How does a small protein grip a surface that offers mostly exposed backbone, small side chains and a few hydrophobic patches, bordered by charges? That is the problem posed by this site on a pentapeptide repeat-containing protein from Parasedimentitalea marina. Nothing here has been assayed: structures and effects on binding are all a model's predictions.

Target sequence: MTGADALKVESGAAVTLADIHFEGSGAALSLESAEVSCADQALVLGSNLTALAHLRGHARLLAEDCTFSLGLGVAWNTGALDLSGFCHAALTGASFTGDTAGCTGPRYALAQNAILDSGGAGSSSLPGTLAGTTESGGQYL

Starting binder, 63 residues: QYQYVDATFRYDEGRVTAVLVYDPDTQEERVYTPDEWTELPDGSVSVRLLVAPGSTIRSERVN

Folding the sequences together gives this model.
Amino acid sequence: MTGADALKVESGAAVTLADIHFEGSGAALSLESAEVSCADQALVLGSNLTALAHLRGHARLLAEDCTFSLGLGVAWNTGALDLSGFCHAALTGASFTGDTAGCTGPRYALAQNAILDSGGAGSSSLPGTLAGTTESGGQYL
Amino acid sequence: QYQYVDATFRYDEGRVTAVLVYDPDTQEERVYTPDEWTELPDGSVSVRLLVAPGSTIRSERVN
Repeated sequence: MTGADALKVESGAAVTLADIHFEGSGAALSLESAEVSCADQALVLGSNLTALAHLRGHARLLAEDCTFSLGLGVAWNTGALDLSGFCHAALTGASFTGDTAGCTGPRYALAQNAILDSGGAGSSSLPGTLAGTTESGGQYL
Repeated sequence: QYQYVDATFRYDEGRVTAVLVYDPDTQEERVYTPDEWTELPDGSVSVRLLVAPGSTIRSERVN
């Protein structure tokens, strides 16, 4: 299931994105050493994606109060949120709609001191069928 | 395949001089310049980007 990410960001600026339909076969958002905000947005994820976000290299994703609408039968490869390398994702208040019941795969993969901050919503707040994983200092909050 | 994405870029220091979108299918990079964007009162740059799946967004600044 190696495929094209929907959108990659490699910018030193703080970047805010809006009005996105994510289509691809990899991650909806792939961040490399970048900071991206899509807070308060309604985001659409196509059925062929295998991750919501893939973060590497001290990347940050601010997705507070977002609504993620899943296509039919989305299946995560390594995790809906796949973070490594001192990355941080903030999902406080995020909600998932669309085919959440048909969504399969691991809820997250967090490594190398990455933090996924759900605002205390619990690990099952992310869609998927398999428990998320943490290693090498990864934390789910 | 192509869609528009609204993006806003802000540096803590410096001003945006270019926003760049690399399209892996064509192997070309489109450069957006000041005549293609709106500068907001806080100094950030708002631009509507044309992207394809797999595109990479970058930006440049000057202090």

The binder's first strand runs along target residues Ala13 to His21, while its sixth strand and the preceding loop follow target Asp5 to Ser11. Each trial makes substitutions in the baseline, the best binder so far, and is compared with it.

Trial 1. What happens when Tyr11Lys and Ser59His are made together?

Prediction: Affinity is predicted to be much lower. Loop residue Tyr11 rests on target Gly12 and Ala13, whereas lysine finds no steady partner. On the sixth strand, His59 touches those same two residues but gives up serine's hydrogen bond to target Ser11. Binder Asp6 also loses its backbone bond to target Ala18. Either substitution could be responsible.

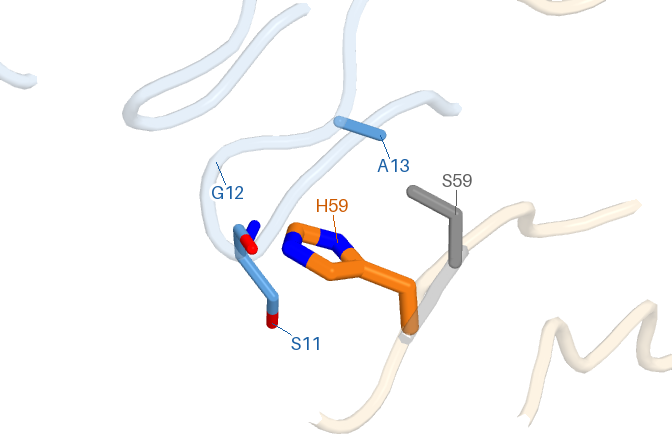
Ser59His beside target Ser11, Gly12 and Ala13, with the old side chain gray, the new one orange and target residues blue. Each close-up shows one of several predicted models, with close polar atoms joined by dashes; the text goes by what most predictions agree on, which may be fewer bonds.

Trial 2. How does Pro53Phe, in the loop before the sixth strand, fare?

Prediction: It is predicted to be harmful. Proline only grazes target Asp5, Ala6 and Glu23. Phenylalanine packs against target Glu23 and Gly24, but binder Arg10 loses its backbone bond to target Ala14, and Tyr11 leaves target Gly12. The bulky ring may gain local contact by unsettling the rest.

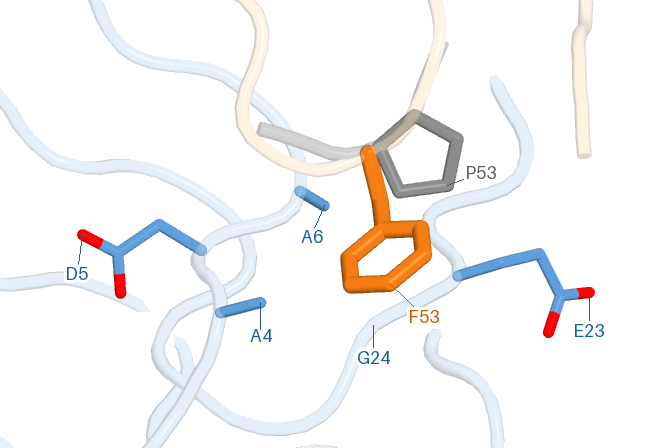
Pro53Phe with target Asp5, Ala6, Glu23 and Gly24.

Trial 3. What does Asp6Asn do in the first strand?

Prediction: Predicted affinity is far lower. Asp6 shares a backbone hydrogen bond with target Ala18 and sits near the like charge of target Asp19. Asparagine should relieve that repulsion, yet the model cannot place the variant reliably. The contacts do not explain why.

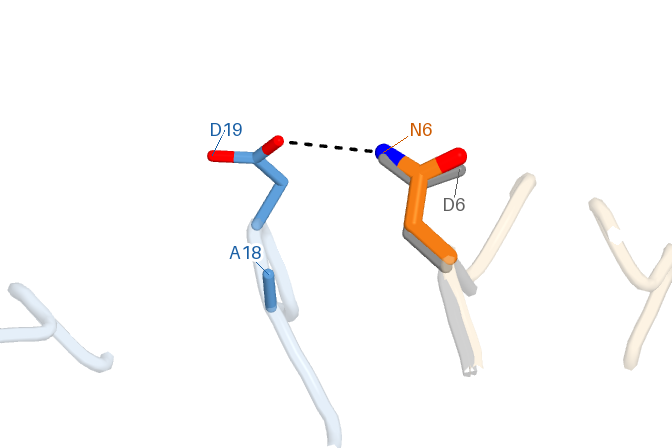
Asp6Asn near target Ala18 and Asp19.

Trial 4. What follows from Thr56Leu in the sixth strand?

Prediction: Predicted affinity is much higher, and this becomes the baseline. Threonine lies against target Lys8 and Glu10; leucine keeps both and also reaches target Val9. Lysine and glutamate have hydrocarbon stems beneath their charged tips, which a longer, nonpolar side chain probably covers better.

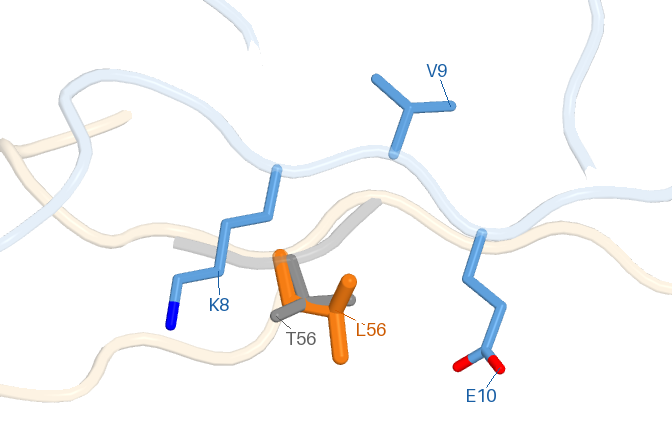
Thr56Leu against target Lys8, Val9 and Glu10.

Trial 5. What is the effect of Phe9His in the first strand?

Prediction: The substitution is predicted to be very harmful. Phenylalanine covers target Ala13 and Val15, while the smaller, more polar histidine keeps only Val15. Binder Tyr11 also loses target Gly12, and Leu56 loses target Val9. In this setting, histidine seems to give up nonpolar packing without compensation.

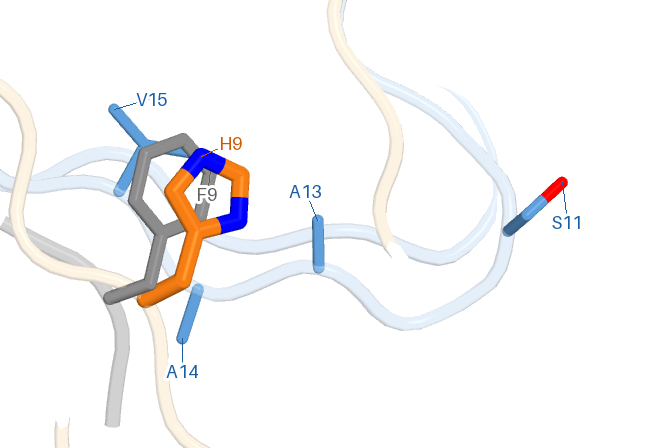
Phe9His with target Ala13, Ala14 and Val15.

Trial 6. How does the sixth strand respond to Arg58Tyr?

Prediction: Predicted affinity is lower. Arginine packs against target Glu10, whereas tyrosine merely brushes Glu10 and Ser11, and binder Pro53 loses contact with target Glu23. A flexible, positive side chain plausibly suits this acidic neighbour better than a rigid ring.

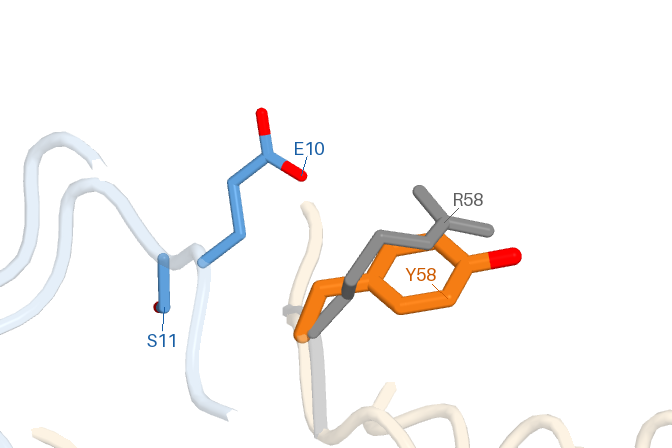
Arg58Tyr beside target Glu10 and Ser11.

Trial 7. What comes of pairing Gln1Arg with Tyr11Phe?

Prediction: The pair is predicted to be very harmful, and no dependable pose emerges. Gln1, at the binder's tip, has no steady target contact in the baseline. Tyr11 lies on target Gly12 and Ala13, and phenylalanine removes only its hydroxyl. The two effects cannot be separated.

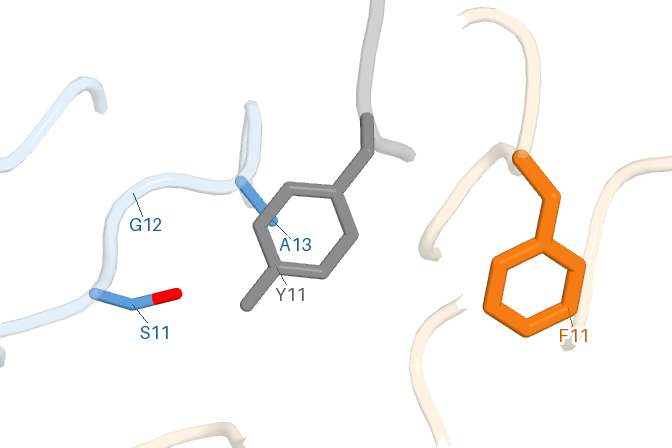
Tyr11Phe, laid onto the earlier design's pose, with target Ser11, Gly12 and Ala13.

Trial 8. What about Arg10Tyr, just past the first strand?

Prediction: Much lower affinity is predicted. Arg10 makes a backbone hydrogen bond with target Ala14, but tyrosine holds no steady contact, and binder Arg58 comes off target Glu10. Tyrosine has the same backbone groups, so the side chain presumably influences how the loop sits.

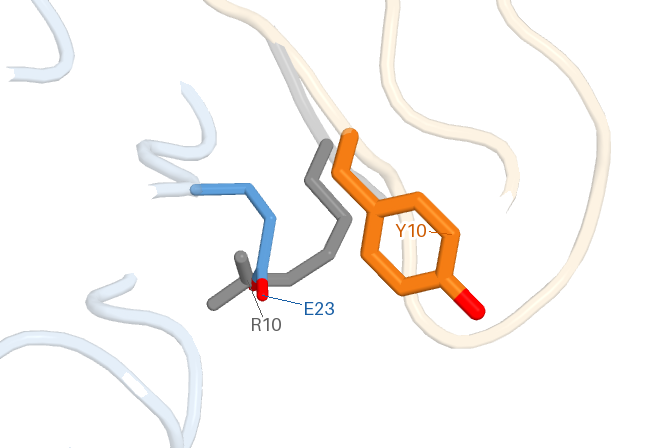
Arg10Tyr near target Glu23, with the old binder laid onto the new pose.

Trial 9. What does Asp25Glu do in a binder loop?

Prediction: It is predicted to be harmless but brings no gain, so the baseline stands. Neither residue steadily touches the target, and the charge is preserved.

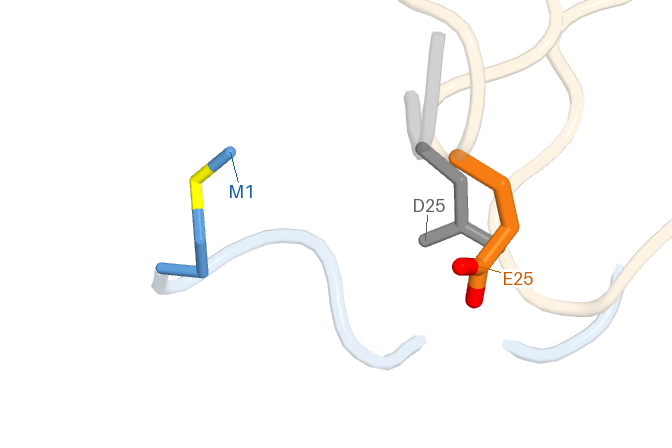
Asp25Glu with target Met1.

Trial 10. How do Gln27Asp and Pro53Phe fare together?

Prediction: Predicted affinity is far lower, with the binder's placement uncertain. Gln27, in the third strand, has no steady target contact, while Pro53 rests on target Glu23. Pro53Phe was unfavorable in an earlier baseline, but the added negative charge may contribute too.

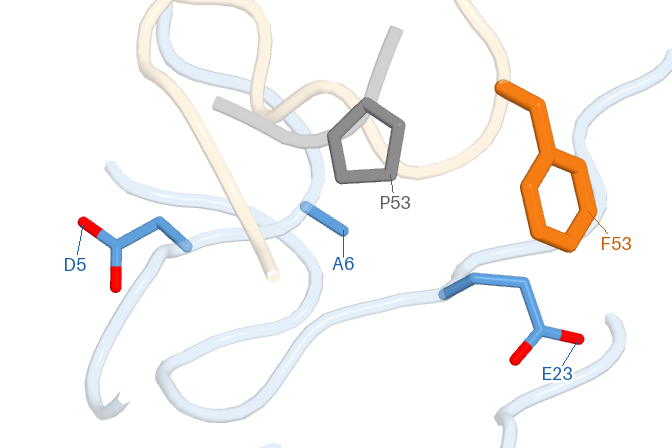
Pro53Phe, laid onto the earlier design's pose, with target Asp5, Ala6 and Glu23.

Trial 11. What is the effect of Ser46Thr in the fifth strand?

Prediction: Predicted affinity is about the same, and the baseline stays. Threonine keeps the hydroxyl and adds a methyl group, but neither residue engages the target.

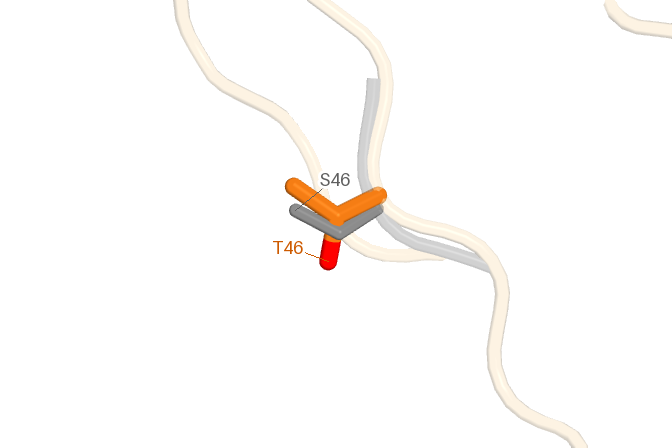
Ser46Thr, with no target residue close enough to draw.

Trial 12. What happens when Phe9His is combined with Val31Glu?

Prediction: The combination is predicted to be very harmful, leaving no trustworthy pose. It removes the phenyl ring from target Ala13 and Val15 and puts a charge in the third strand, where valine has no steady target contact. Phe9His alone did poorly, so glutamate's own effect is unknown.

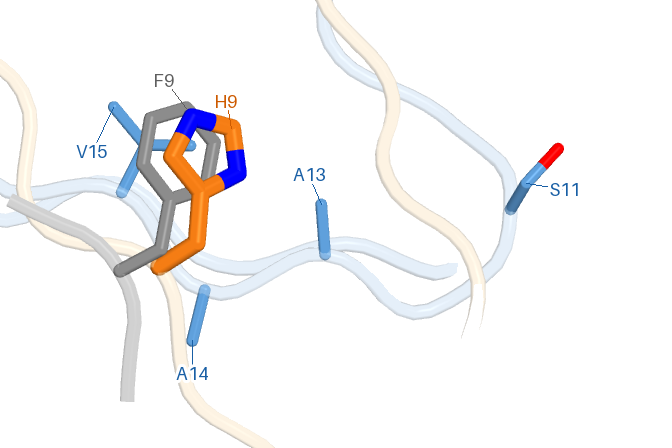
Phe9His near target Ser11, Ala13, Ala14 and Val15.

Trial 13. How does Asp6Gln fare?

Prediction: It is predicted to be harmless, with no real improvement, and is not carried forward. Glutamine keeps the backbone bond to target Ala18, adds packing against it and removes the like charge near target Asp19. Since neither asparagine nor glutamine helps, that repulsion is probably not limiting.

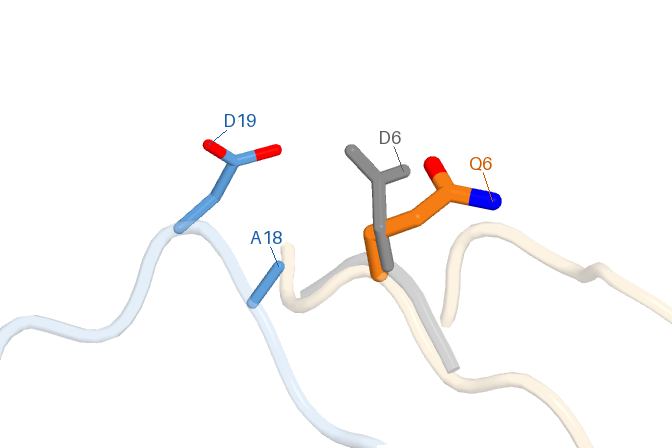
Asp6Gln beside target Ala18 and Asp19.

Trial 14. What does Tyr11Arg do?

Prediction: Predicted affinity is much lower. Arginine loses tyrosine's packing on target Gly12 and Ala13. Binder Arg10 gains a salt bridge to target Glu35, but Arg58 leaves target Glu10 and Ser59 loses its hydrogen bond to target Ser11. A flat ring may suit these small residues better than a charged chain.

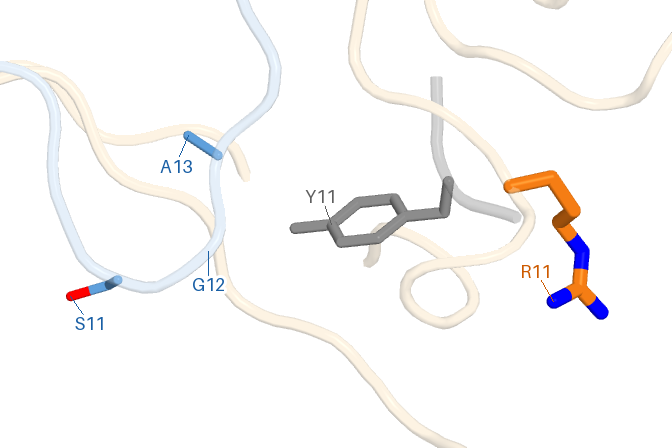
Tyr11Arg with target Ser11, Gly12 and Ala13.

Trial 15. What follows from Thr8Tyr together with Ser55Trp?

Prediction: Affinity is predicted to be far lower, and the model settles on no reliable arrangement. In the baseline, Thr8 and Ser55 form backbone hydrogen bonds with target Thr16 and Lys8, respectively. Large rings might obstruct such close pairing, though neither is tested alone.

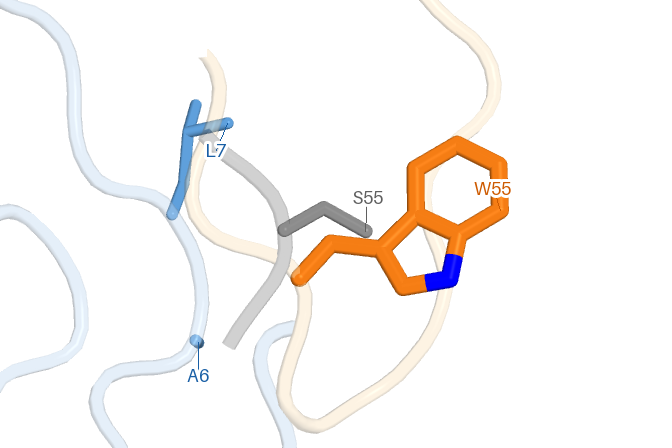
Ser55Trp near target Ala6 and Leu7.

Trial 16. What happens when Phe9His is combined with Trp37Phe?

Prediction: The pair is predicted to be helpful, and both substitutions enter the baseline. The pose shifts: where phenylalanine covered target Ala13 and Val15, His9 packs on Ala13 and Ala14 and hydrogen-bonds to Ala14's backbone. Binder Val5 now reaches target Val15, and Gln3 packs on target Ile20 and His21. Binder Asp6 and Thr8 give up their backbone bonds to target Ala18 and Thr16, pairing instead with Thr16 and Ala14.

Loop position 37 has no steady target contact before or after, yet Trp37Phe is all that distinguishes this design from trial 5. It may act indirectly, allowing the strand alignment that suits histidine, but it is never tried alone.

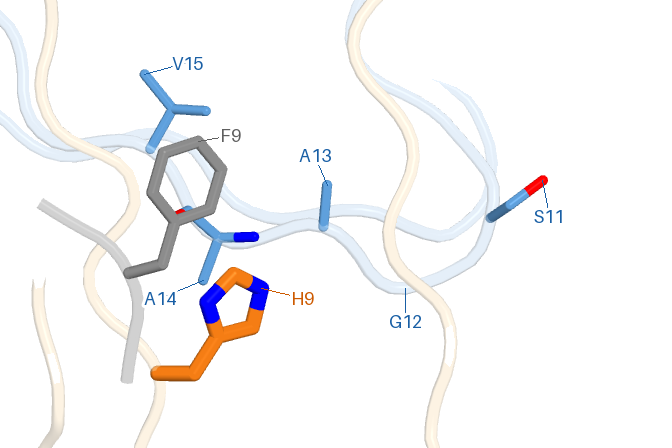
Phe9His with target Ala13, Ala14 and Val15.

Trial 17. How do Gln3Phe and His9Phe fare together in the first strand?

Prediction: Predicted affinity is much lower, and the pose is unresolved. Gln3 packs on target Ile20 and His21 and hydrogen-bonds to His21's backbone, while His9 bonds to target Ala14's. Phenylalanine side chains cannot make such bonds, a plausible cause, although the blame cannot be divided.

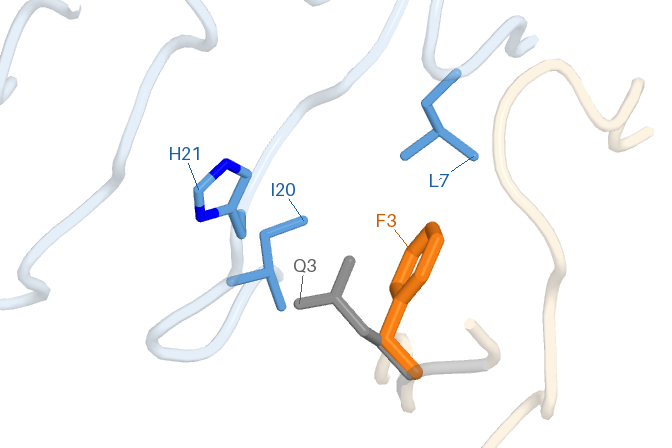
Gln3Phe, laid onto the earlier design's pose, with target Leu7, Ile20 and His21.

Trial 18. What is the effect of Pro53Ala?

Prediction: It is predicted to be harmless, and the baseline is unchanged. Proline packs on target Glu23, while alanine only skims Glu23 and Ala6. That packing therefore seems dispensable, and the position appears to accept a small residue more readily than phenylalanine.

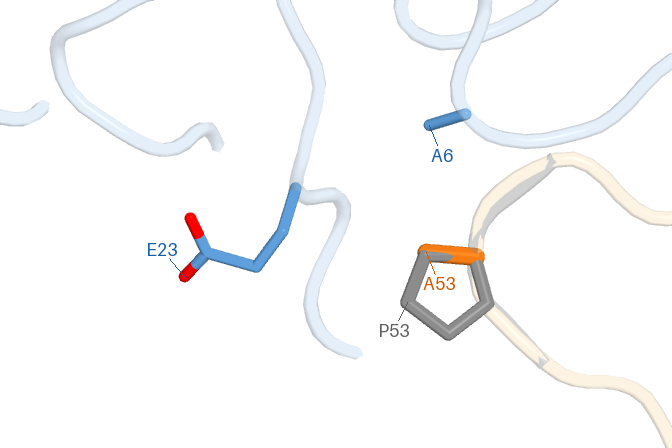
Pro53Ala near target Ala6 and Glu23.

The best design comes from trial 16 and carries Phe9His, Trp37Phe and Thr56Leu. Its interface is confidently modelled, and its predicted affinity is much higher than the starting binder's.

Final sequence: QYQYVDATHRYDEGRVTAVLVYDPDTQEERVYTPDEFTELPDGSVSVRLLVAPGSLIRSERVN

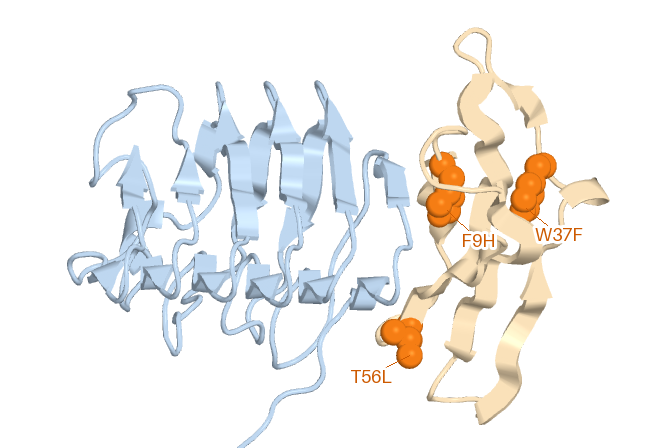
The final complex, with the target pale blue, the binder pale orange and the side chains that differ from the start as orange spheres.

What does this target want from a binder? The predictions favor two stretches of backbone pairing: binder positions 6 and 8 with target Thr16 and Ala14, and positions 54, 55 and 57 with target Ala6, Lys8 and Glu10. Nonpolar side chains support them. Leu56 covers target Lys8 and Glu10, Val51 and Ile57 meet target Leu7, and Val5 lies on target Val15, Leu17 and Ile20. Of these, only position 56 is varied.

The favored design also has polar side chains that reach the target's backbone: Gln3 at His21, Ser59 at Ser11 to Ala13, and His9 at Ala14. His9 is predicted to be helpful only alongside Phe37.

The predictions argue against tyrosine in place of Arg10 or Arg58, phenylalanine at 53 and asparagine at 6. They also favor keeping Tyr11, although its replacements all predate the shift in pose, after which it has no steady target contact. Relieving a repulsion or adding one contact is not enough in these models, especially if backbone pairing or packing suffers elsewhere.